Interface edits in a minibinder against a Chloroflexota response regulator domain

The target was a response regulatory domain-containing protein from Chloroflexota, used as this sequence: MNLTFITNHKGEAEPLKANTMAKILFIDDDTHTLSLMEQIALILGHSAILCPTAKDAMRMALETLPDLIMLDIHMQELNGFDVVKHLRNDEITMKTPIIILSASEPDFETEKAISVGADGFLPKPLTIRDLETVVAKFNI

The starting design was a 68-residue minibinder: PSRGERRRRARLRRLINKLSADLPAAMAAIERALASGKLGRASARRERRTHGAHMENYRQLQRMKAKL

The two are predicted to dock like this:
């Protein structure tokens, strides 16, 4: 019997775990995008917490303790990179997986997202396949 | 069908309908980007990715709906 493996960000092979319900925090100031991402999460059997402002991101992460944070990098009032830095500086949230979502090309923005402590980068719009892959990758 | 199955079916139908509206909008954005000639090439590539992602979601949801 062959086990299916997913390499984590540390380069270690991990067995694919059975699907469980995850609590996913979506941070994006575009309500159309939040609505799409919420529906994708619900279709896959996850719960979604929607954060339409960067200012509330830290508070909502601490209050809800999500299993995964999906964060738009291009928000109006706060740079999404600053949100990542704040999350990484708090003992409660510092290990929570963070995936950056962006409409930008993956070249330069991919390196920048990793440099601020994000665990990965995906283009918008979010797809069902990409969410399945991320959930499996982090054993959520 | 159970109450949970009915809610899932309704959710699938609503999301399929939402994407049915998003697909023509993405196609129009591609057309606008291409009308800009060489200056619109990067924008056209981005809009094609958007359309591709919406189409992928649409096809996946149709497959999920067919299994119900």
């Amino acid at each position: 019997m062959n086990l299916t493996f997913i390499t984590n960000h540390k380069g270690e092979a991990e067995p694919l775990k059975a699907n469980t319900m995850a609590k996913i925090l979506f941070i994006d100031d575009d309500t159309h995008t939040l609505s799409l991402m919420e529906q994708i999460a619900l279709i896959l059997g996850h719960s979604a917490i929607l954060c339409p402002t960067a200012k509330d991101a830290m508070r909502m992460a601490l209050e809800t303790l999500p299993d995964l944070i999906m964060l738009d990098i291009h928000m109006q009032e706060l740079n999404g990179f600053d949100v990542v830095k704040h999350l990484r500086n708090d003992e409660i949230t510092m290990k929570t997986p963070i995936i950056i979502l962006s409409a930008s090309e993956p070249d330069f923005e991919t390196e920048k997202a990793i440099s601020v402590g994000a665990d990965g980068f995906l283009p918008k719009p979010l797809t069902i396949r990409d969410l399945e892959t991320v959930v499996a990758k982090f054993n959520i | 069908p159970s109450r949970g199955e009915r809610r899932r079916r309704a959710r699938l139908r609503r999301l399929i309908n939402k994407l049915s509206a998003d697909l023509p909008a993405a196609m129009a954005a591609i057309e606008r980007a291409l009308a800009s000639g060489k200056l619109g090439r990067a924008s056209a590539r981005r809009e094609r990715r958007t359309h591709g992602a919406h189409m992928e979601n649409y096809r996946q949801l149709q497959r999920m709906k067919a299994k119900l």

The site combined a target helix carrying H32, L36, Q39, L42 and I43 with the loop from P125 to T127 and the following helix, which began at I128. Binder helix 1 lay along the first of these elements, while helix 2 crossed the loop and reached target I128 and I43. Nothing was measured experimentally; all structures and binding effects were predicted by computation. In each round, a script edited the best design so far, called the incumbent.

Round 1 made the edit D22->E in helix 1, where the aspartate hydrogen-bonded to target H32. Predicted affinity was essentially unchanged, and the starting design remained the incumbent. The longer glutamate only grazed H32, and binder K18 lost its contacts with target H32 and L36, suggesting that these interactions contributed little.

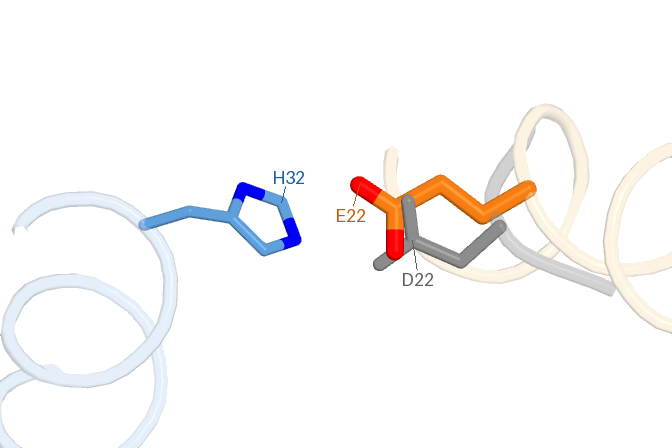
D22->E beside target H32, with the old side chain in gray, the new one in orange and target residues in blue. Dashes in these pictures mark polar contacts in a single prediction; a bond that most other predictions lack is treated as absent in the text.

In round 2, L61->Q replaced a helix 2 leucine that rested against target I43 and I128. The calculation strongly disfavored the edit, and it was dropped. No reliable binding pose emerged, possibly because a polar amide is costly to bury between isoleucine side chains, which offer it no hydrogen bonds.

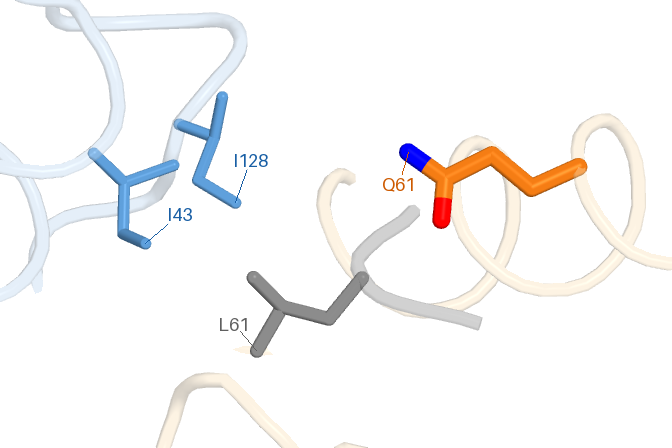
L61->Q with target I43 and I128.

Round 3 tested M64->V, one turn further along helix 2, at a methionine that contacted target I43. The edit was predicted to be neutral and was not kept. Valine made no lasting contact, and the binder shifted. Its L15 and I16 reached I43, perhaps compensating, while R11, L15 and K18 lost interactions with target L42, Q39 and H32, respectively.

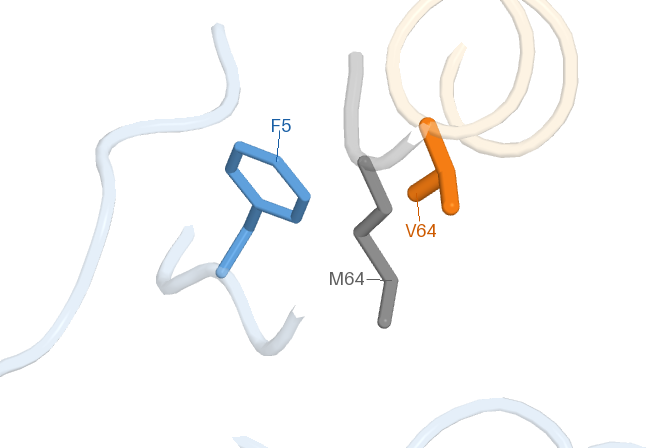
M64->V with target F5.

Round 4 introduced R11->L in helix 1, where the arginine lay against target L42. Predicted affinity was lower, so arginine stayed. Leucine touched the same target residue, and the contacts did not explain the loss.

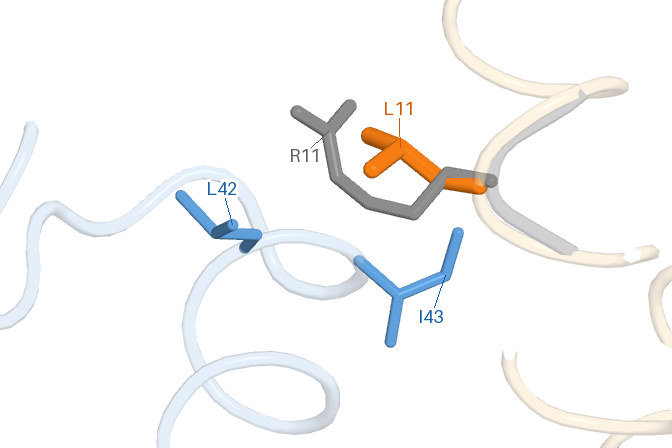
R11->L near target L42 and I43.

In round 5, L12->Q changed the neighboring leucine, which packed against target I43. The edit was favored by the calculation, and the variant became the incumbent. Glutamine hydrogen-bonded to the I43 backbone. Binder L15 moved from target Q39 onto L42 and I43, and binder I16 also met I43, while R11 loosened from target L42 and K18 lost its bond to target H32. The gain may have come from the new bond, the regrouping of nonpolar side chains around I43, or both.

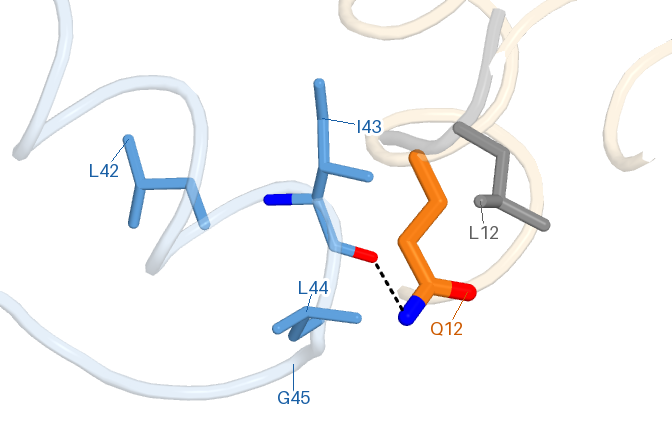
L12->Q with target L42, I43, L44 and G45.

Round 6 made K67->A near the end of helix 2, where the lysine had no persistent target contact. The calculation showed no clear preference, and the incumbent stood. Alanine also stayed clear of the target, as expected for a position outside the interface.

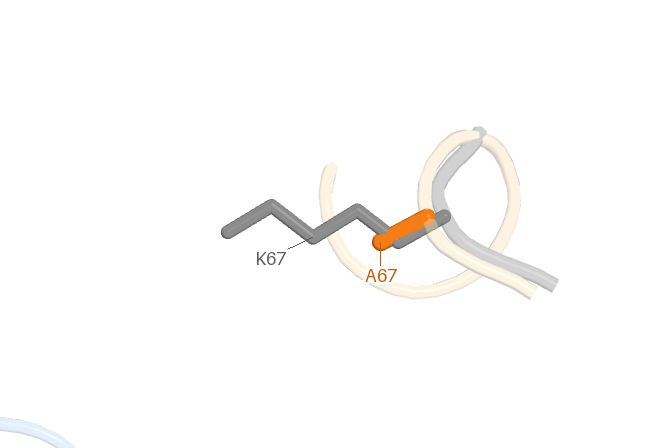
K67->A, with no target residue near enough to be drawn.

Round 7 combined Q12->E, L15->V, I16->F and E56->W. Binder Q12 had bonded to the backbone of target I43, L15 and I16 had packed against that residue, L15 also against target L42, and E56 had touched target T127. Predicted affinity was much lower, and the set was discarded. The binder could not be placed with confidence, so the effects of new charge, branching and bulk could not be separated.

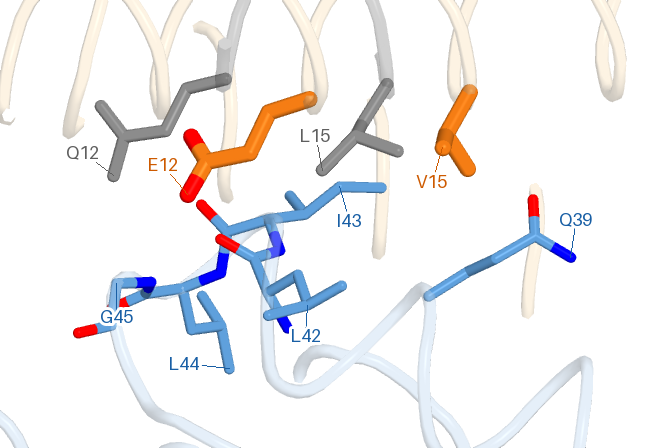
L15->V and Q12->E with target Q39 and L42 through G45.

In round 8, R46->D reversed the charge of a helix 2 residue that only brushed target A103. Predicted binding was about the same, and the edit was not retained. Aspartate was equally peripheral, although binder Q12 gained packing against target I43. Charge at position 46 appeared to matter little.

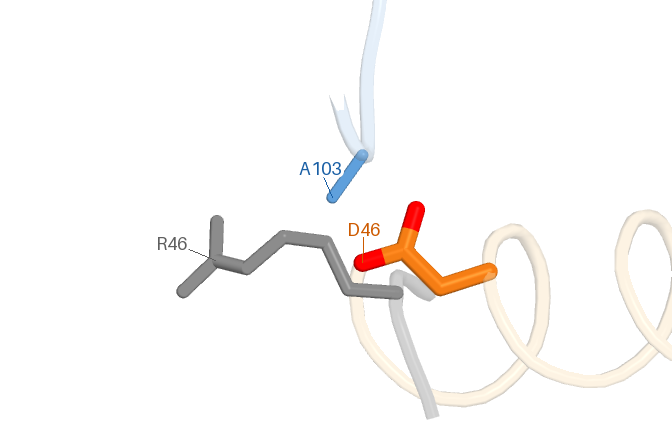
R46->D near target A103.

Round 9 tested E56->L at the helix 2 glutamate lying against target T127. The edit was neither favored nor disfavored, leaving the incumbent in place. Leucine lost the contact, while binder Q60 gained hydrogen bonds to target E132 and the R129 backbone, which may have offset that loss.

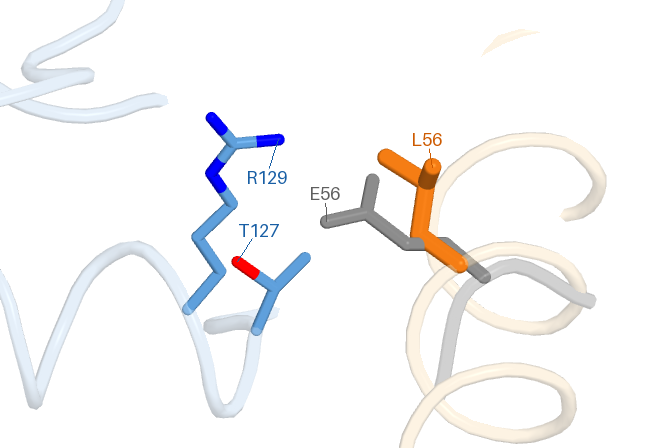
E56->L with target T127 and R129.

Round 10 made L19->R in helix 1, where the incumbent's leucine sat against target L36 and I43. This was predicted to impair binding severely and was rejected. Arginine only skimmed target L36, Q39 and I43. On helix 2, T50 lost target P125 and N57 lost its bond to the target L126 backbone. A long, charged side chain probably could not settle on this nonpolar patch and disturbed the seating of both helices.

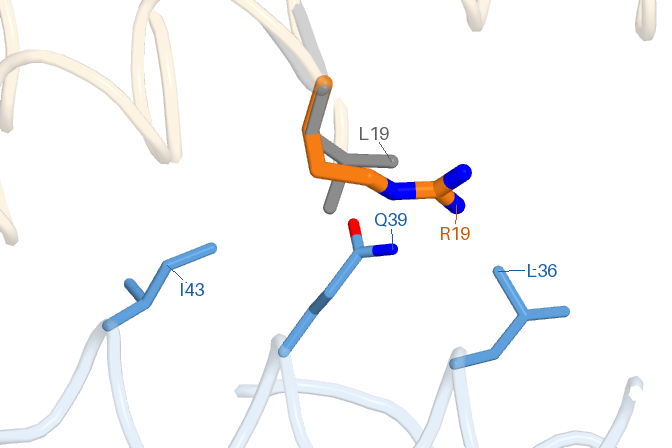
L19->R with target L36, Q39 and I43.

Round 11 joined R11->F, L19->Q, T50->Y and N57->V. R11 had grazed target L42, L19 had contacted target L36 and I43, and T50 had rested on target P125. N57 had hydrogen-bonded to the target backbone at L126 and I128 and packed against T127 and I128. The combination was heavily disfavored and set aside. The binder adopted a different pose, with V57 against target L36, I40 and I43 and the other edited residues disengaged. Losing the backbone bonds and the L19 packing plausibly contributed, but no edit was isolated.

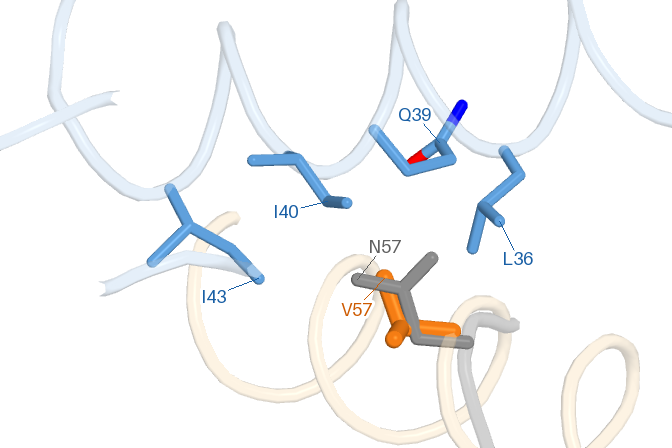
N57->V with target L36, Q39, I40 and I43.

In round 12, N57->S alone shortened the asparagine that bonded to the target backbone at L126 and I128. Predicted affinity held roughly level, and asparagine was kept. Serine preserved the bond and packing at I128. Binder R11 gained contact with target L42, and binder E56 and Q60 engaged target R129. A smaller polar residue seemed adequate, perhaps helped by these adjustments.

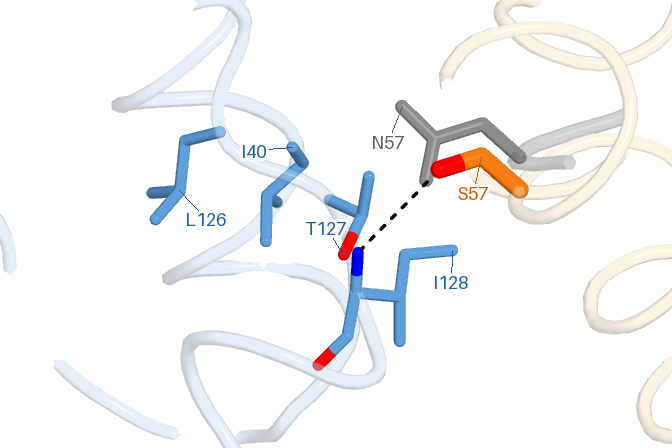
N57->S with target I40, L126, T127 and I128.

Round 13 applied L15->M to the helix 1 leucine covering target L42 and I43. The calculation rated the variant on a par with the incumbent, which stayed. Methionine kept both contacts and added target Q39, while binder R8, Q12 and Q60 reached target M21, G45 and E132, respectively. A broader set of contacts thus did not guarantee higher predicted affinity.

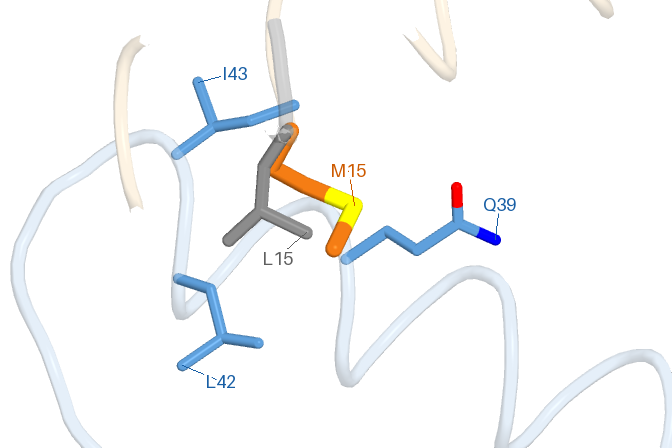
L15->M with target Q39, L42 and I43.

Round 14 combined Q12->L, D22->E, Q60->R and K67->A. Q12 had bonded to the target I43 backbone and Q60 had packed against target I128, whereas D22 and K67 had no stable partners. Predicted affinity was higher, and all four edits passed into the new incumbent. R60 kept the I128 contact and formed a salt bridge with target E132. E22 hydrogen-bonded to target Q39, which binder L19 now also touched, and the restored L12 lay against I43. Binder I16 and N57 lost packing against I43 and I128, respectively. The new polar pairings offered a plausible explanation, but credit could not be assigned: D22->E and K67->A had been neutral in earlier backgrounds, and Q60->R was not tested alone.

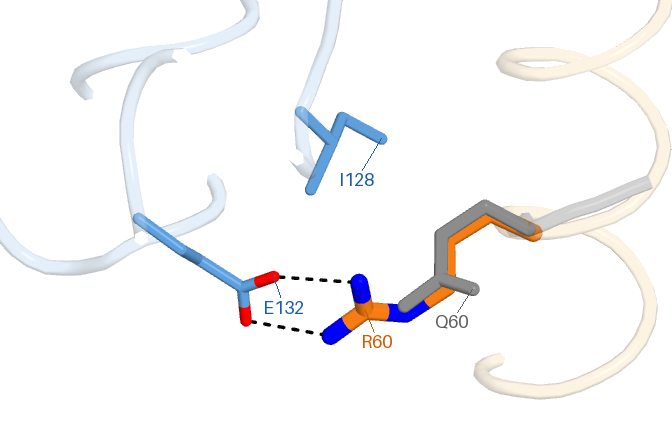
Q60->R with target I128 and E132.

In round 15, N57->W replaced the asparagine that touched target T127 and bonded to the backbone on either side of it. The edit was predicted to impair binding greatly and was abandoned. No dependable pose was found. Given that serine had been tolerated, the indole was probably too bulky to fit against the loop and maintain backbone bonding.

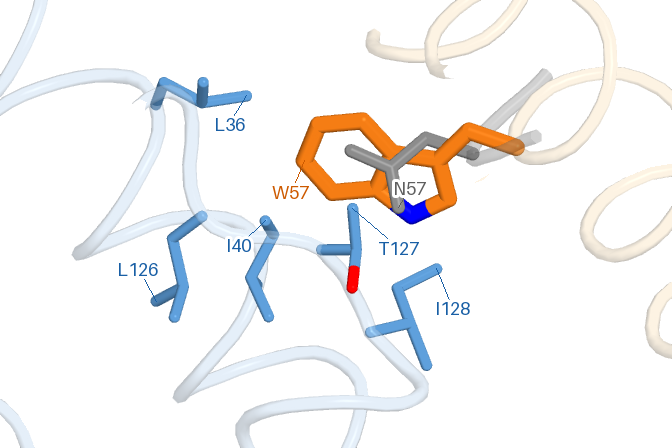
N57->W with target L36, I40 and L126 through I128.

Round 16 tested R46->N, where the arginine lightly touched target A103 and S104. No appreciable change in binding was predicted, and the incumbent was retained. Asparagine hydrogen-bonded to the A103 backbone, but at the interface rim such a bond may do little more than replace one to water.

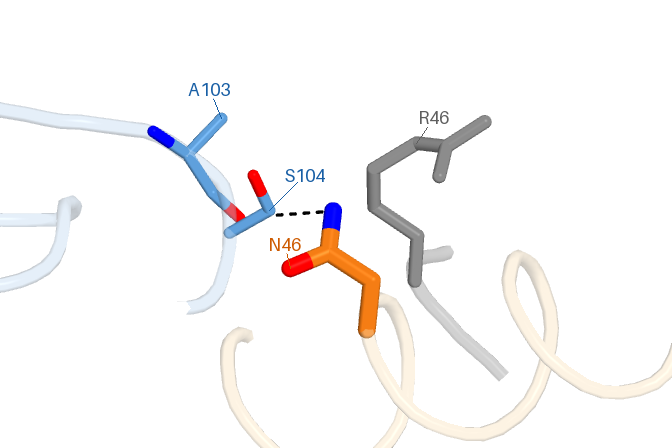
R46->N with target A103 and S104.

Round 17 made L15->I, R46->F, T50->Q and E56->M together. L15 had covered target L42 and I43, R46 had brushed target A103 and S104, and T50 and E56 had met target P125 and T127, respectively. The calculation strongly disfavored the set, and none was kept. The pose shifted, placing I15 against target S35 and L36 and leaving the other edited residues without steady contacts. Binder L19 lost target I43, and E22 lost its bond to target Q39. As in round 7, a beta-branched residue at position 15 may have fitted poorly, but other edits accompanied it both times.

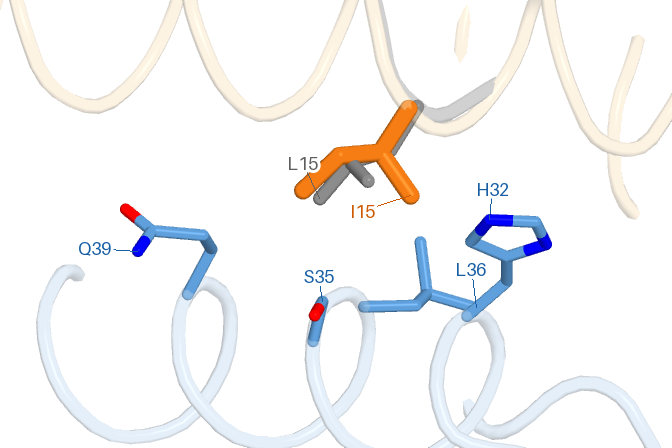
L15->I with target H32, S35, L36 and Q39.

Round 18 grouped I16->Y, E22->D, R46->H and R60->K. I16 had grazed target I43, and R46 target A103 and S104. E22 had bonded to target Q39, while R60 had engaged target I128 and E132. Predicted affinity was far lower, so the incumbent stood. Y16 packed against I43, H46 bonded to the A103 backbone, and K60 kept both packing and salt bridge, but D22 disengaged. Binder L19 lost target L36 and I43, and binder M64 moved from I43 to I128. The tyrosine may have crowded its neighbors off the nonpolar patch, although its effect was not isolated.

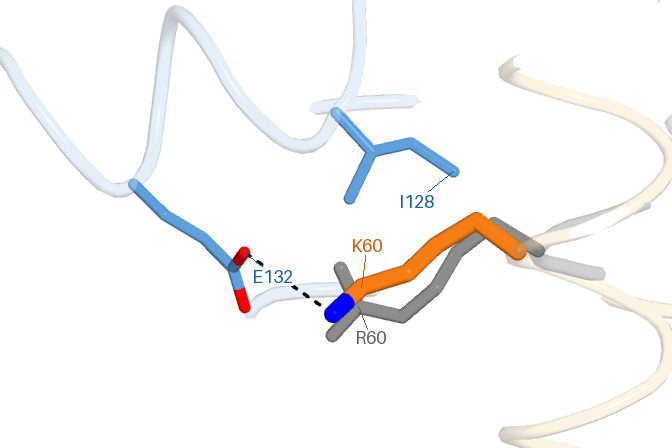
R60->K with target I128 and E132.

In round 19, I16->V trimmed the helix 1 isoleucine that made marginal contact with target I43. The calculation was indifferent to the edit, which was not adopted. Valine packed against I43, suggesting that either aliphatic residue suited this position.

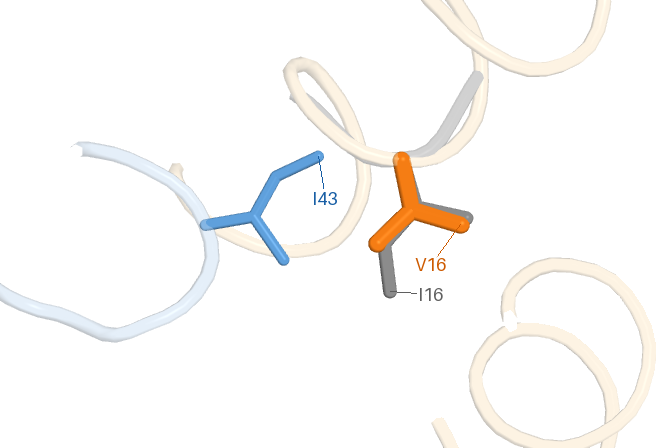
I16->V beside target I43.

The best design overall was the incumbent from round 14: PSRGERRRRARLRRLINKLSAELPAAMAAIERALASGKLGRASARRERRTHGAHMENYRRLQRMKAAL

It differed from the start by D22->E, Q60->R and K67->A, position 12 having returned to leucine. Its predicted affinity was much higher than that of the starting design, and its interface was modelled with confidence.

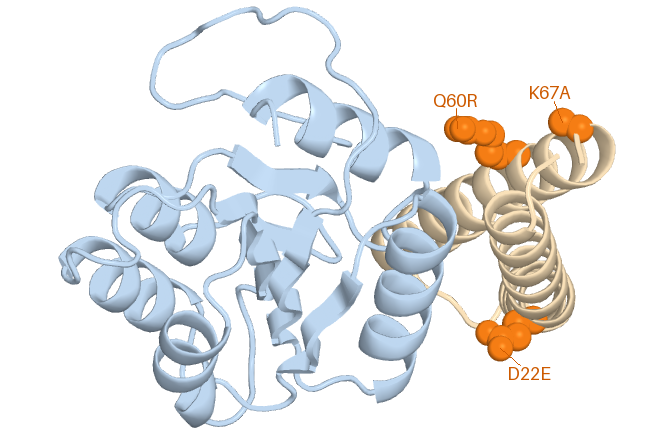
The final complex, with the target in pale blue, the binder in pale orange and side chains that differ from the start as orange spheres.

Taken together, the predictions favored covering target L36, L42, I43 and I128 with nonpolar side chains, supplied by binder L15, L19, L61 and M64. The evidence for leucine was strongest at 19 and 61, whereas 15 tolerated methionine and 64 tolerated valine. Position 12 could meet target I43 through either leucine packing or a glutamine hydrogen bond, with glutamine favored in the only direct comparison.

At the target loop, the favored arrangement had binder T50, A53 and H54 around target P125 and a small hydrogen-bonding residue at 57, asparagine or serine, against the backbone. Binder E22 and R60 paired with target Q39 and E132, although their benefit appeared only within a combination. Single edits at binder positions 16, 46, 56 and 67 made little difference.

The predictions argued against arginine at binder position 19, glutamine at 61, tryptophan at 57 and, less strongly, leucine at 11. Every combination that altered binder L15 or L19, or placed an aromatic residue at 16, was also strongly disfavored, which suggested preserving the aliphatic packing around target I43 while seeking polar partners at its edges.